# Editing a nanobody against 3-hydroxyacyl-ACP dehydratase

Target, a bacterial 3-hydroxyacyl-ACP dehydratase: MRLTNGLFIIESIQDTEGGFEAVLRTNPEHPIYKAHFPGSPITPGVCIIQAAGELLEKILNRKLYLKTVKNVKFLSVIIPEEGKKIRYSFSNIAEDENGVKTQVVVSDDSTVYAKISLIFSNERL

Starting nanobody, numbered sequentially along its chain: QVQLVETGGGSVQAGDSLTLSCAASERTSFGNAVGWYRQVPGKEREPVAALGSWENRANYADSVEGRFTISRDNAKNTMYLRMSSLKPEDTAVYYCAAKFLRKGSELRTYWGQGTQVTVSS

The predicted pose of the binder on its target:
Amino acid sequence: MRLTNGLFIIESIQDTEGGFEAVLRTNPEHPIYKAHFPGSPITPGVCIIQAAGELLEKILNRKLYLKTVKNVKFLSVIIPEEGKKIRYSFSNIAEDENGVKTQVVVSDDSTVYAKISLIFSNERL
Amino acid sequence: QVQLVETGGGSVQAGDSLTLSCAASERTSFGNAVGWYRQVPGKEREPVAALGSWENRANYADSVEGRFTISRDNAKNTMYLRMSSLKPEDTAVYYCAAKFLRKGSELRTYWGQGTQVTVSS
Repeated sequence: MRLTNGLFIIESIQDTEGGFEAVLRTNPEHPIYKAHFPGSPITPGVCIIQAAGELLEKILNRKLYLKTVKNVKFLSVIIPEEGKKIRYSFSNIAEDENGVKTQVVVSDDSTVYAKISLIFSNERL
Repeated sequence: QVQLVETGGGSVQAGDSLTLSCAASERTSFGNAVGWYRQVPGKEREPVAALGSWENRANYADSVEGRFTISRDNAKNTMYLRMSSLKPEDTAVYYCAAKFLRKGSELRTYWGQGTQVTVSS
């Protein structure tokens, strides 16, 4: 499943000092918005988390399986709009015997939408 | 242990071209973000070009855009910087860098030892 080319469109993925940053455009035409709060489209939290995983797979060039969602905070809703861009900022990326962990902040210039800590496995759970 | 080795530097005249190569000691090293930096003595190391993990998208410093091209060959574990229309201002030590995630550590940037590029007017 690839949410990053349907729900969100990747515009760039760049290095940052502590990790990397992806810029995505929202897709208000995505079918999920008809099913989720009709008349007032809101991006589902599970999709926000799934997109983070898909982005991390691309940057690390690995298949990853979501193991743990820690300290998740959805601070504002992401309403899709034509031309709207959001940023996924990945930091504190590390790997140990329990898997690959990262912190993720989803934001734009004026709003922080989510702060999430994730742990992924390199092997199917 | 990850090692990055730059080659291809040298002395050239303004307007010439050079291609720098950066070879990694480990086969899987270029699955992560990679880049070229340069340093003039007495100044801080500055970014020149970067190539992300996704679709090999490249970013360049304003001073080199249109003249330099970053690329990589994952089969050879090698990254390249093609430099054309060189100017005396491009004189520097050029370093390659790559981010690697290794089990037991955090994501880290590894650096090569550098290769000198000198451009005479």

Every structure and binding outcome here is a computed prediction, not a measurement.

## Asn59→Phe and Leu107→Asp

With these edits, how does the binder compare with the incumbent, the best design so far and at first the starting sequence? It is predicted to bind far worse, with no reliable placement on the target.

In CDR2, Asn59 makes no lasting contact. In CDR3, Leu107 rests against target Ile93 and forms a backbone hydrogen bond with it. Putting a charge against that hydrophobic side chain is the likelier problem, though neither edit is tested alone.

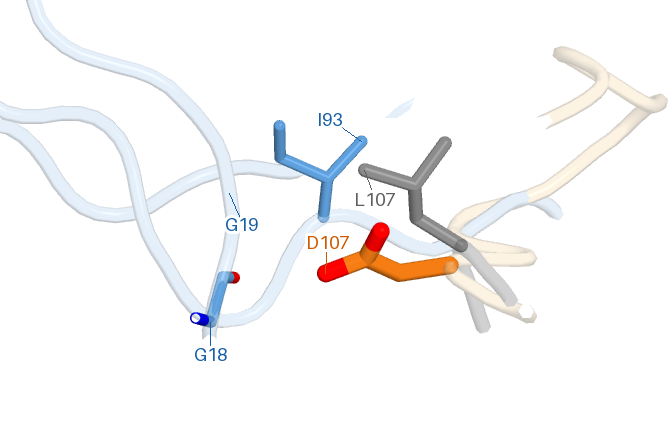
Leu107→Asp is overlaid on the incumbent's pose near target Gly18, Gly19 and Ile93, with the old side chain gray, the new one orange and the target blue. In every panel, a dashed line is a polar contact in that particular model; the text follows the consensus of the predictions, so the two can differ.

## Trp54→Phe and Leu101→Ser

Does this design gain or lose affinity? It is predicted to lose a great deal, and its position becomes uncertain.

Trp54 in CDR2 lies against target Ile10, Ile13 and Lys58, while Leu101 in CDR3 nestles among target Leu60, Ile93, Ala94, Glu95 and Val100. Both replacements are smaller, and serine is also polar, so the binder probably buries less hydrophobic surface at both sites.

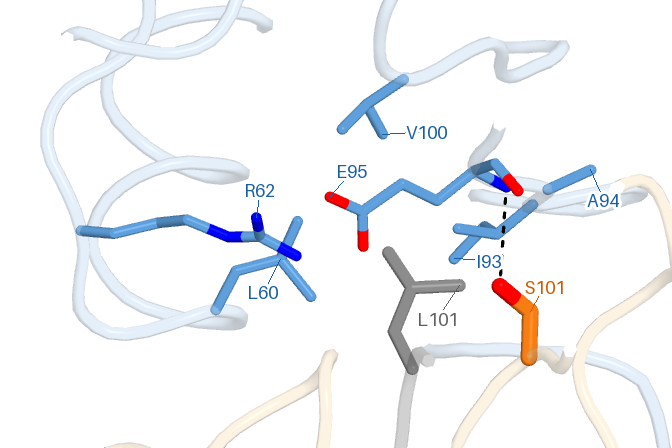
Leu101→Ser is shown with target Leu60, Arg62, Ile93, Ala94, Glu95 and Val100.

## Ser53→Gly and Ser105→Thr

What do these edits do to recognition of the target? Predicted recognition suffers badly, and no dependable complex emerges.

Ser53 in CDR2 only grazes target Lys58 and Ile59. Ser105 in CDR3 bonds to target Glu95 through the backbone, which threonine could also do, so contacts alone do not explain the loss. Glycine may loosen CDR2, or threonine's branch may disturb CDR3.

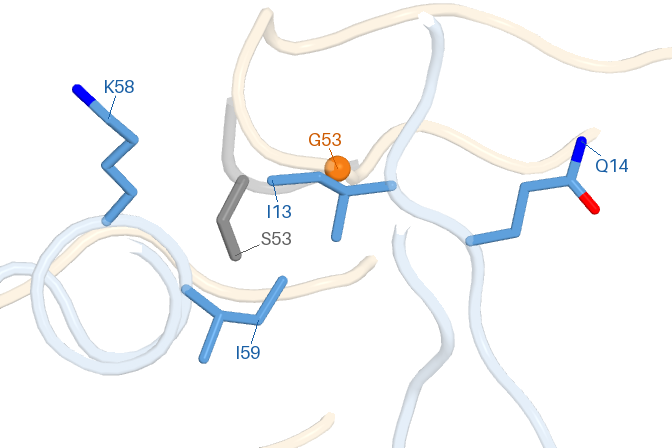
Ser53→Gly is overlaid on the incumbent's pose near target Ile13, Gln14, Lys58 and Ile59.

## Gly31→Arg and Asn59→Arg

Would you expect these arginines to destabilise the complex? No, its predicted stability stays about the same.

In CDR1, Gly31 skims target residues 58 to 61, whereas Arg31 settles against Asn61. Arg59 brushes target Gln14, where asparagine had no steady partner. Meanwhile, binder Lys99 loses its hydrogen bond to the backbone of target Gly19. Small gains and losses may cancel, and the incumbent stays.

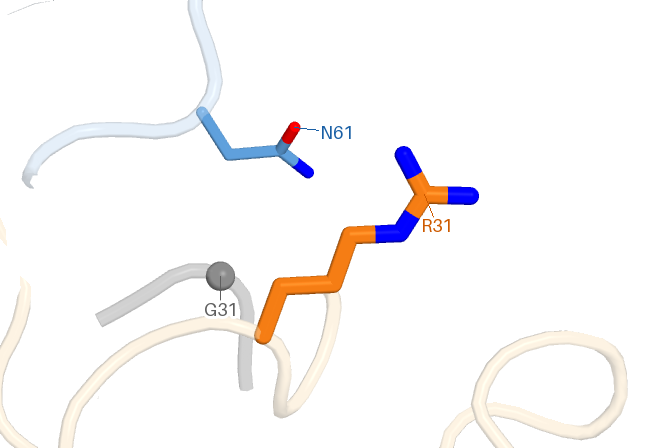
Gly31→Arg is shown beside target Asn61.

## Gly104→Ser and Ser105→Arg

Is this design better, worse or level with the incumbent? Its predicted binding is far worse, with no clear bound arrangement.

Both original CDR3 residues form backbone hydrogen bonds with target Glu95. Arginine might seem suited to the target's acidic Glu95, Asp96 and Glu97, but backbone pairing needs a precise loop shape, which either larger residue could upset.

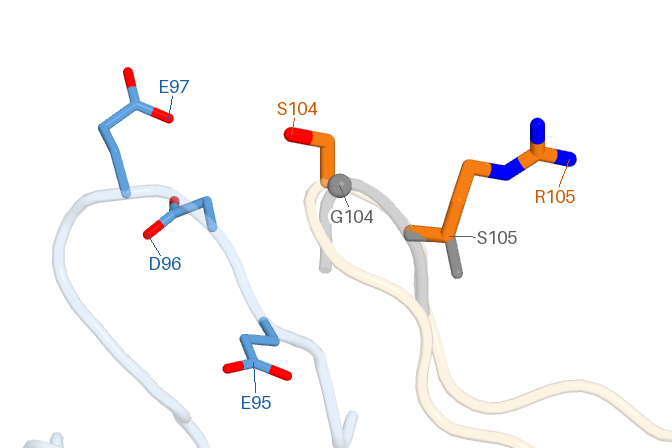
Gly104→Ser and Ser105→Arg are shown with target Glu95, Asp96 and Glu97.

## Ala33→Gly and Leu107→Phe

How do these edits affect the bound state? It is predicted to be essentially unaltered, so the incumbent stays.

Position 33 in CDR1 is only lightly in touch with target Asp15, before and after. Phe107 keeps leucine's contact and backbone bond with target Ile93 and also reaches Gly19, Ile59 and Leu60. This largely hydrophobic patch seems to accept a ring, although the extra contact brings the pair no net gain.

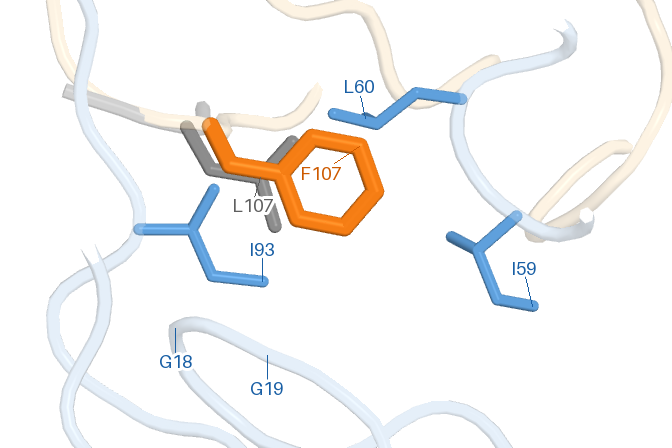
Leu107→Phe is shown with target Gly18, Gly19, Ile59, Leu60 and Ile93.

## Phe30→Arg and Gly52→Tyr

How does binding compare after these edits? It is predicted to be far better, and this design becomes the incumbent, carrying both edits forward.

Position 30 in CDR1 has no steady target contact with either residue. In CDR2, Gly52 grazes target Ile13, while Tyr52 grazes Asp15. The larger changes lie elsewhere: binder Trp54 leaves target Ile10 and gains Gln14, Asp15 and Phe20, while binder Leu101 and Lys103 let go of target Leu60 and Asp96, respectively. The gain plausibly comes from reseating the tryptophan, but it cannot be assigned to either edit.

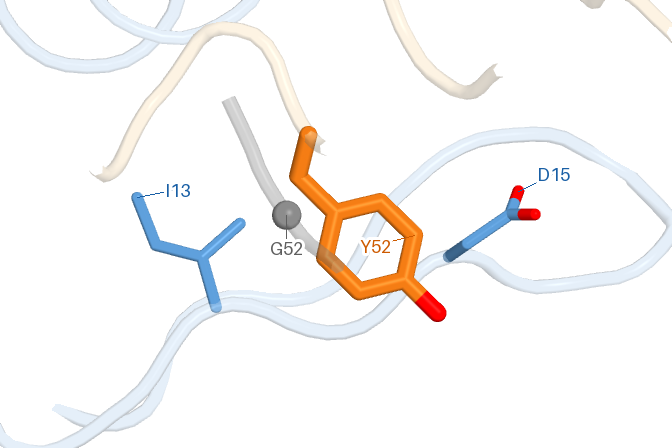
Gly52→Tyr is shown with target Ile13 and Asp15.

## Lys103→Leu and Gly104→Val

Is affinity gained or lost here? The prediction is a loss.

Leu103 lies against target Glu95 as lysine does, and Val104 keeps the backbone bond to it, so the contacts offer no explanation. Removing a positive charge beside an acidic stretch could matter, as could replacing a flexible glycine with a branched residue.

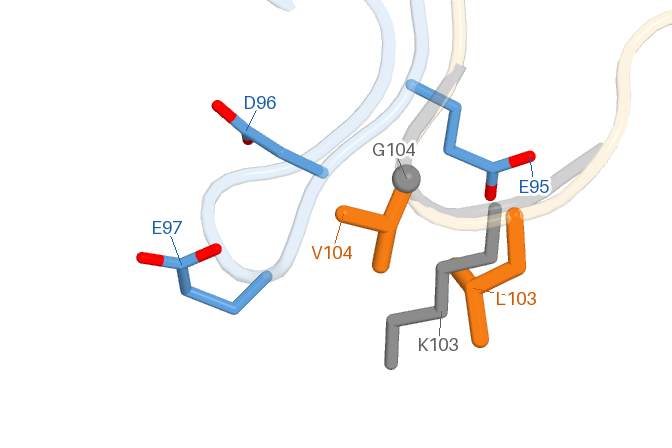
Lys103→Leu and Gly104→Val are shown with target Glu95, Asp96 and Glu97.

## Ser105→Asn and Leu107→Ile

What happens to recognition with these substitutions? It is predicted to suffer severely, leaving the binder without a convincing placement.

In the incumbent, Ser105 pairs with the backbone of target Glu95, and Leu107 pairs with that of Ile93 while touching Ile93 and Phe20. Isoleucine is just as hydrophobic but branches nearer the backbone. Either that shape or the larger asparagine may disrupt the pairing.

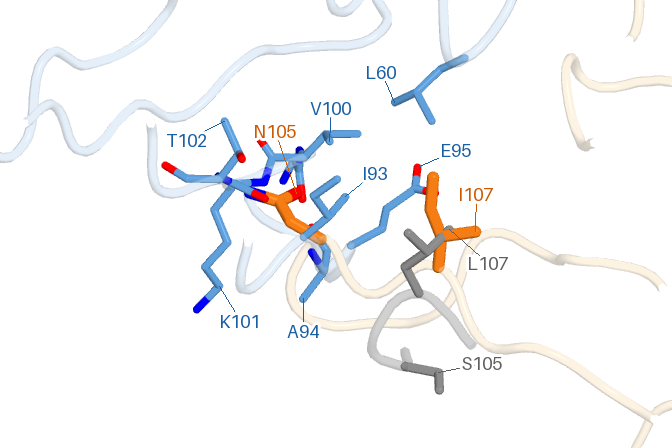
Ser105→Asn and Leu107→Ile are overlaid on the incumbent's pose near target Leu60, Ile93, Ala94, Glu95 and Val100.

## Asn32→Tyr and Trp54→Phe

Should these edits destabilise the complex? Yes, the modelled complex is less stable.

In CDR1, Tyr32 keeps asparagine's contacts with target Phe20 and Leu60 but drops its hydrogen bond to the Ile59 backbone. Trp54 now hydrogen-bonds to the backbone of target Ile13, which phenylalanine, lacking a ring NH, cannot reproduce. Phe54 holds Ile13 and Lys58 and picks up Met1, but gives up Gln14, Asp15, Phe20 and Ile59. Binder Lys99 also loses its salt bridge with target Asp15. Any of these losses could contribute.

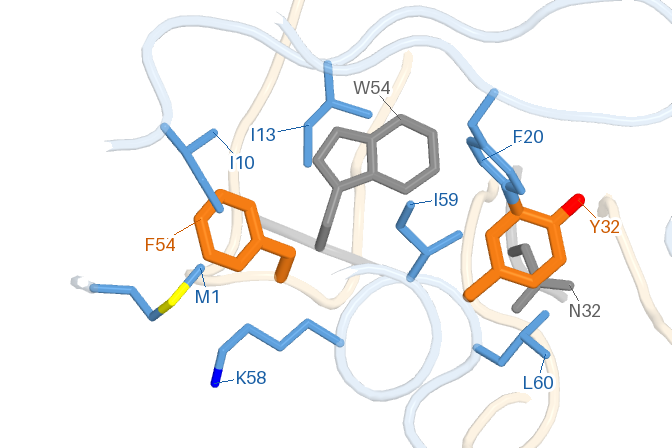
Trp54→Phe and Asn32→Tyr are shown with target Met1, Ile13, Phe20, Lys58, Ile59 and Leu60.

## Leu101→Tyr and Leu107→Glu

Better, worse or a tie? Predicted binding is far worse, and no trustworthy complex is found.

The two leucines meet target Ile93, with Leu101 also against Val100 and Leu107 against Phe20. Tyrosine may be too bulky for the first site, and glutamate, like aspartate earlier, brings charge to the hydrophobic second one.

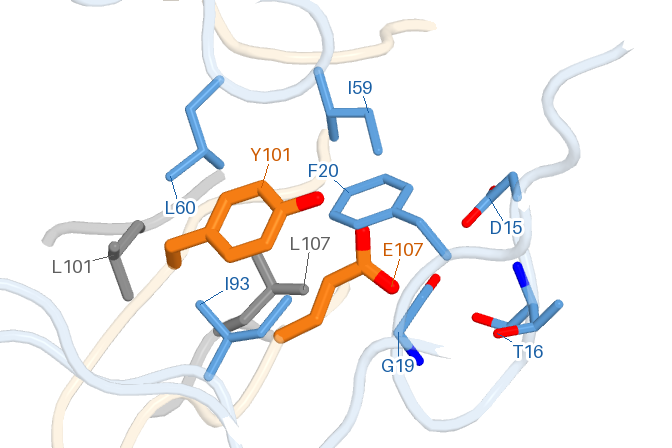
Leu101→Tyr and Leu107→Glu are overlaid on the incumbent's pose near target Phe20, Ile59, Leu60 and Ile93.

## Asn32→Gln and Arg57→Lys

How would you describe the effect on the bound state? It is predicted to be stabilised, and the design becomes the incumbent with both edits.

Gln32 keeps the contacts with target Phe20 and Leu60 and trades asparagine's hydrogen bond to Ile59 for close contact with that residue. Its extra methylene may fit this hydrophobic patch better. Arg57 in CDR2 initially bonded to the backbone of target Glu11, but by now neither it nor lysine has a steady partner. Glutamine is thus the likelier contributor, though it is not isolated.

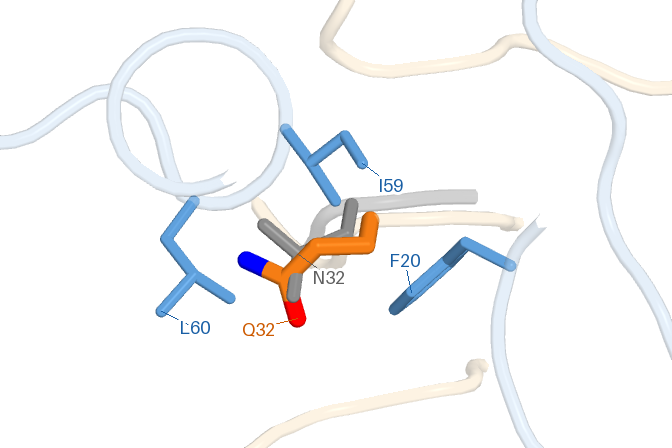
Asn32→Gln is shown with target Phe20, Ile59 and Leu60.

## Trp54→Phe and Glu106→Pro

How does this binder compare with the new incumbent? It is predicted to bind worse.

Position 106 in CDR3 skims target Ile93 and Ala94 either way. Phe54 retains target Ile13, Phe20, Lys58 and Ile59, but loses Gln14, Asp15 and the hydrogen bond to Ile13. Binder Lys99 loses its bonds to target Asp15 and Gly19, and binder Gln32 leaves target Ile59. New contacts, including a hydrogen bond from binder Tyr37 to target Asp15, apparently do not compensate.

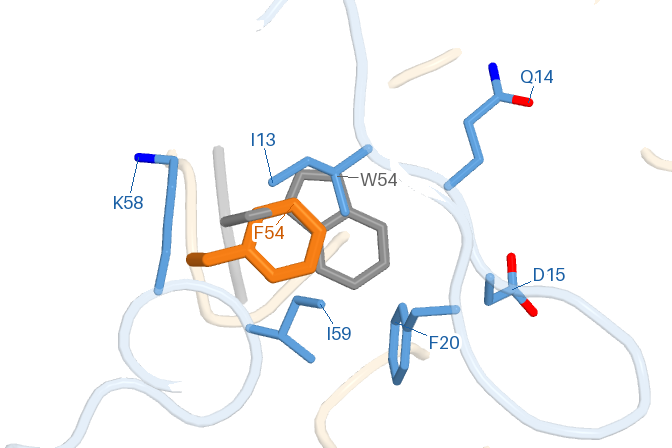
Trp54→Phe is shown with target Ile13, Gln14, Asp15, Phe20, Lys58 and Ile59.

## Trp54→Phe and Glu55→Asp

Does affinity rise or fall with this pair? It is predicted to fall sharply.

Phe54 and Lys99 shed the same interactions as in the previous design, although binder Tyr52 gains contact with target Gln14 and a hydrogen bond to Asp15. Position 55 in CDR2 has no lasting contact before or after, so the contacts do not show why this drop is larger.

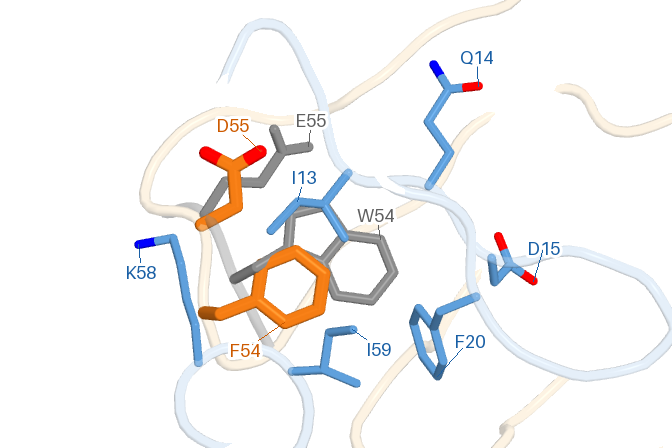
Trp54→Phe and Glu55→Asp are shown with target Ile13, Gln14, Asp15, Phe20, Lys58 and Ile59.

## Leu101→Trp and Ser105→Gly

How well is the target recognised after these edits? Predicted recognition is far poorer.

Trp101 keeps target Leu60, Ile93, Ala94 and Glu95 but misses Val100, and Gly105 preserves the backbone bond to Glu95. Binder Tyr37 and Tyr52 gain hydrogen bonds to target Asp15, yet binder Gln32 loses target Phe20, Ile59 and Leu60. The large ring may lever the binder out of position, or glycine may slacken CDR3.

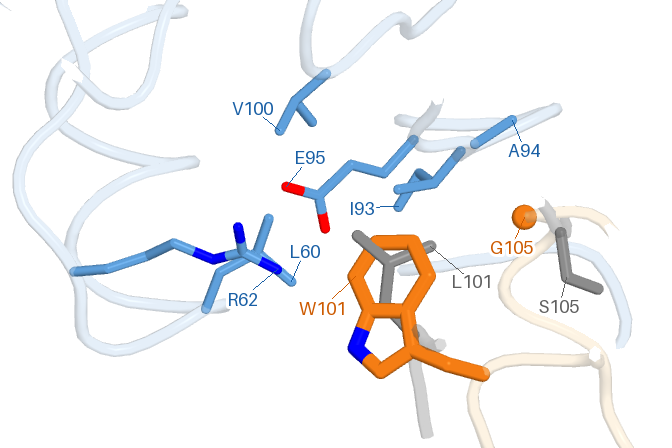
Leu101→Trp and Ser105→Gly are shown with target Leu60, Arg62, Ile93, Ala94, Glu95 and Val100.

## Ala33→Val and Trp54→Phe

Would you expect a less stable complex from these edits? Yes, it is predicted to be destabilised.

Val33 adds target Phe20 to alanine's contact with Asp15, and binder Tyr52 gains target Gln14, Asp15 and Phe20. However, Phe54 touches only target Ile13 and Lys58, without the hydrogen bond. Binder Gln32 also loses target Ile59, and binder Leu101 loses target Val100. The neighbours seem unable to make up for the missing tryptophan.

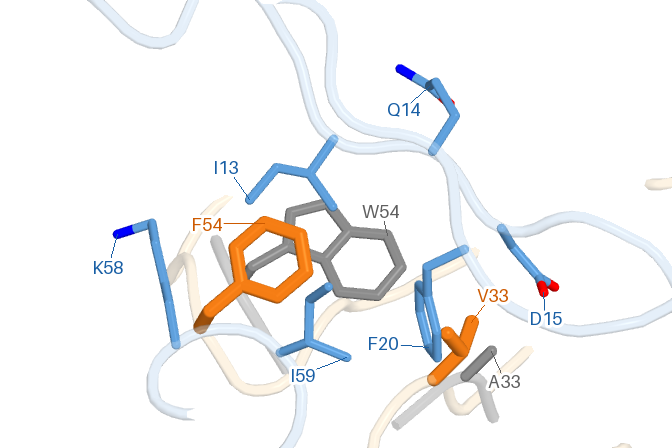
Trp54→Phe and Ala33→Val are shown with target Ile13, Gln14, Asp15, Phe20, Lys58 and Ile59.

## The resulting design and what the target wants

The best design carries Phe30→Arg, Asn32→Gln, Gly52→Tyr and Arg57→Lys. It is predicted to bind far better than the start, with a confidently modelled interface.

Its sequence: QVQLVETGGGSVQAGDSLTLSCAASERTSRGQAVGWYRQVPGKEREPVAALYSWENKANYADSVEGRFTISRDNAKNTMYLRMSSLKPEDTAVYYCAAKFLRKGSELRTYWGQGTQVTVSS

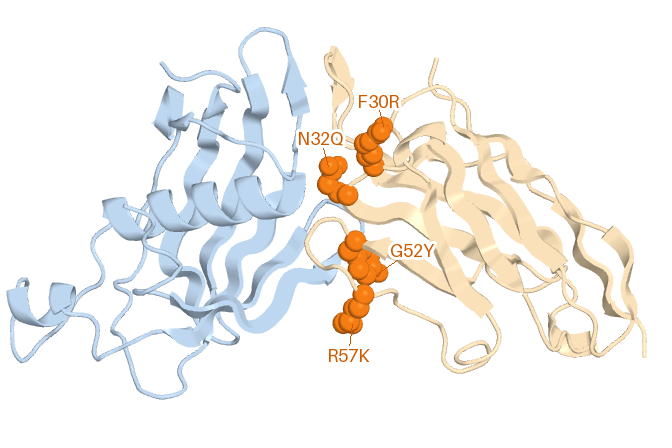
The final complex shows the target in pale blue and the binder in pale orange, with side chains that differ from the start as orange spheres.

Because edits come in pairs, preferences at single positions are inferences. The predictions favor tryptophan at binder position 54, spanning the target's Ile13–Asp15 strand, Phe20 and the helix residues Lys58 and Ile59, and hydrogen-bonding to the Ile13 backbone. Every design with phenylalanine there fares worse. Nearby, they favor Tyr52 against target Asp15, introduced together with Arg30, and Gln32 on target Phe20, Ile59 and Leu60, introduced with Lys57. Binder Ser53 bonds to the backbone of target Ile59, and binder Lys99 supplies a positive charge for target Asp15 and hydrogen bonds to the Thr16 and Gly19 backbones.

In CDR3, the predictions favor a medium-sized hydrophobic leucine at 101, among target Leu60, Ile93 and Val100, over serine or large rings. Position 107 suits leucine or phenylalanine, whereas designs with acids or isoleucine there fare far worse. Gly104 and Ser105 pair with the backbone of target Glu95 beside Lys103, and every design altering this segment loses predicted affinity. Above all, the predictions favor preserving these anchors and avoiding edits that add peripheral contacts at their expense.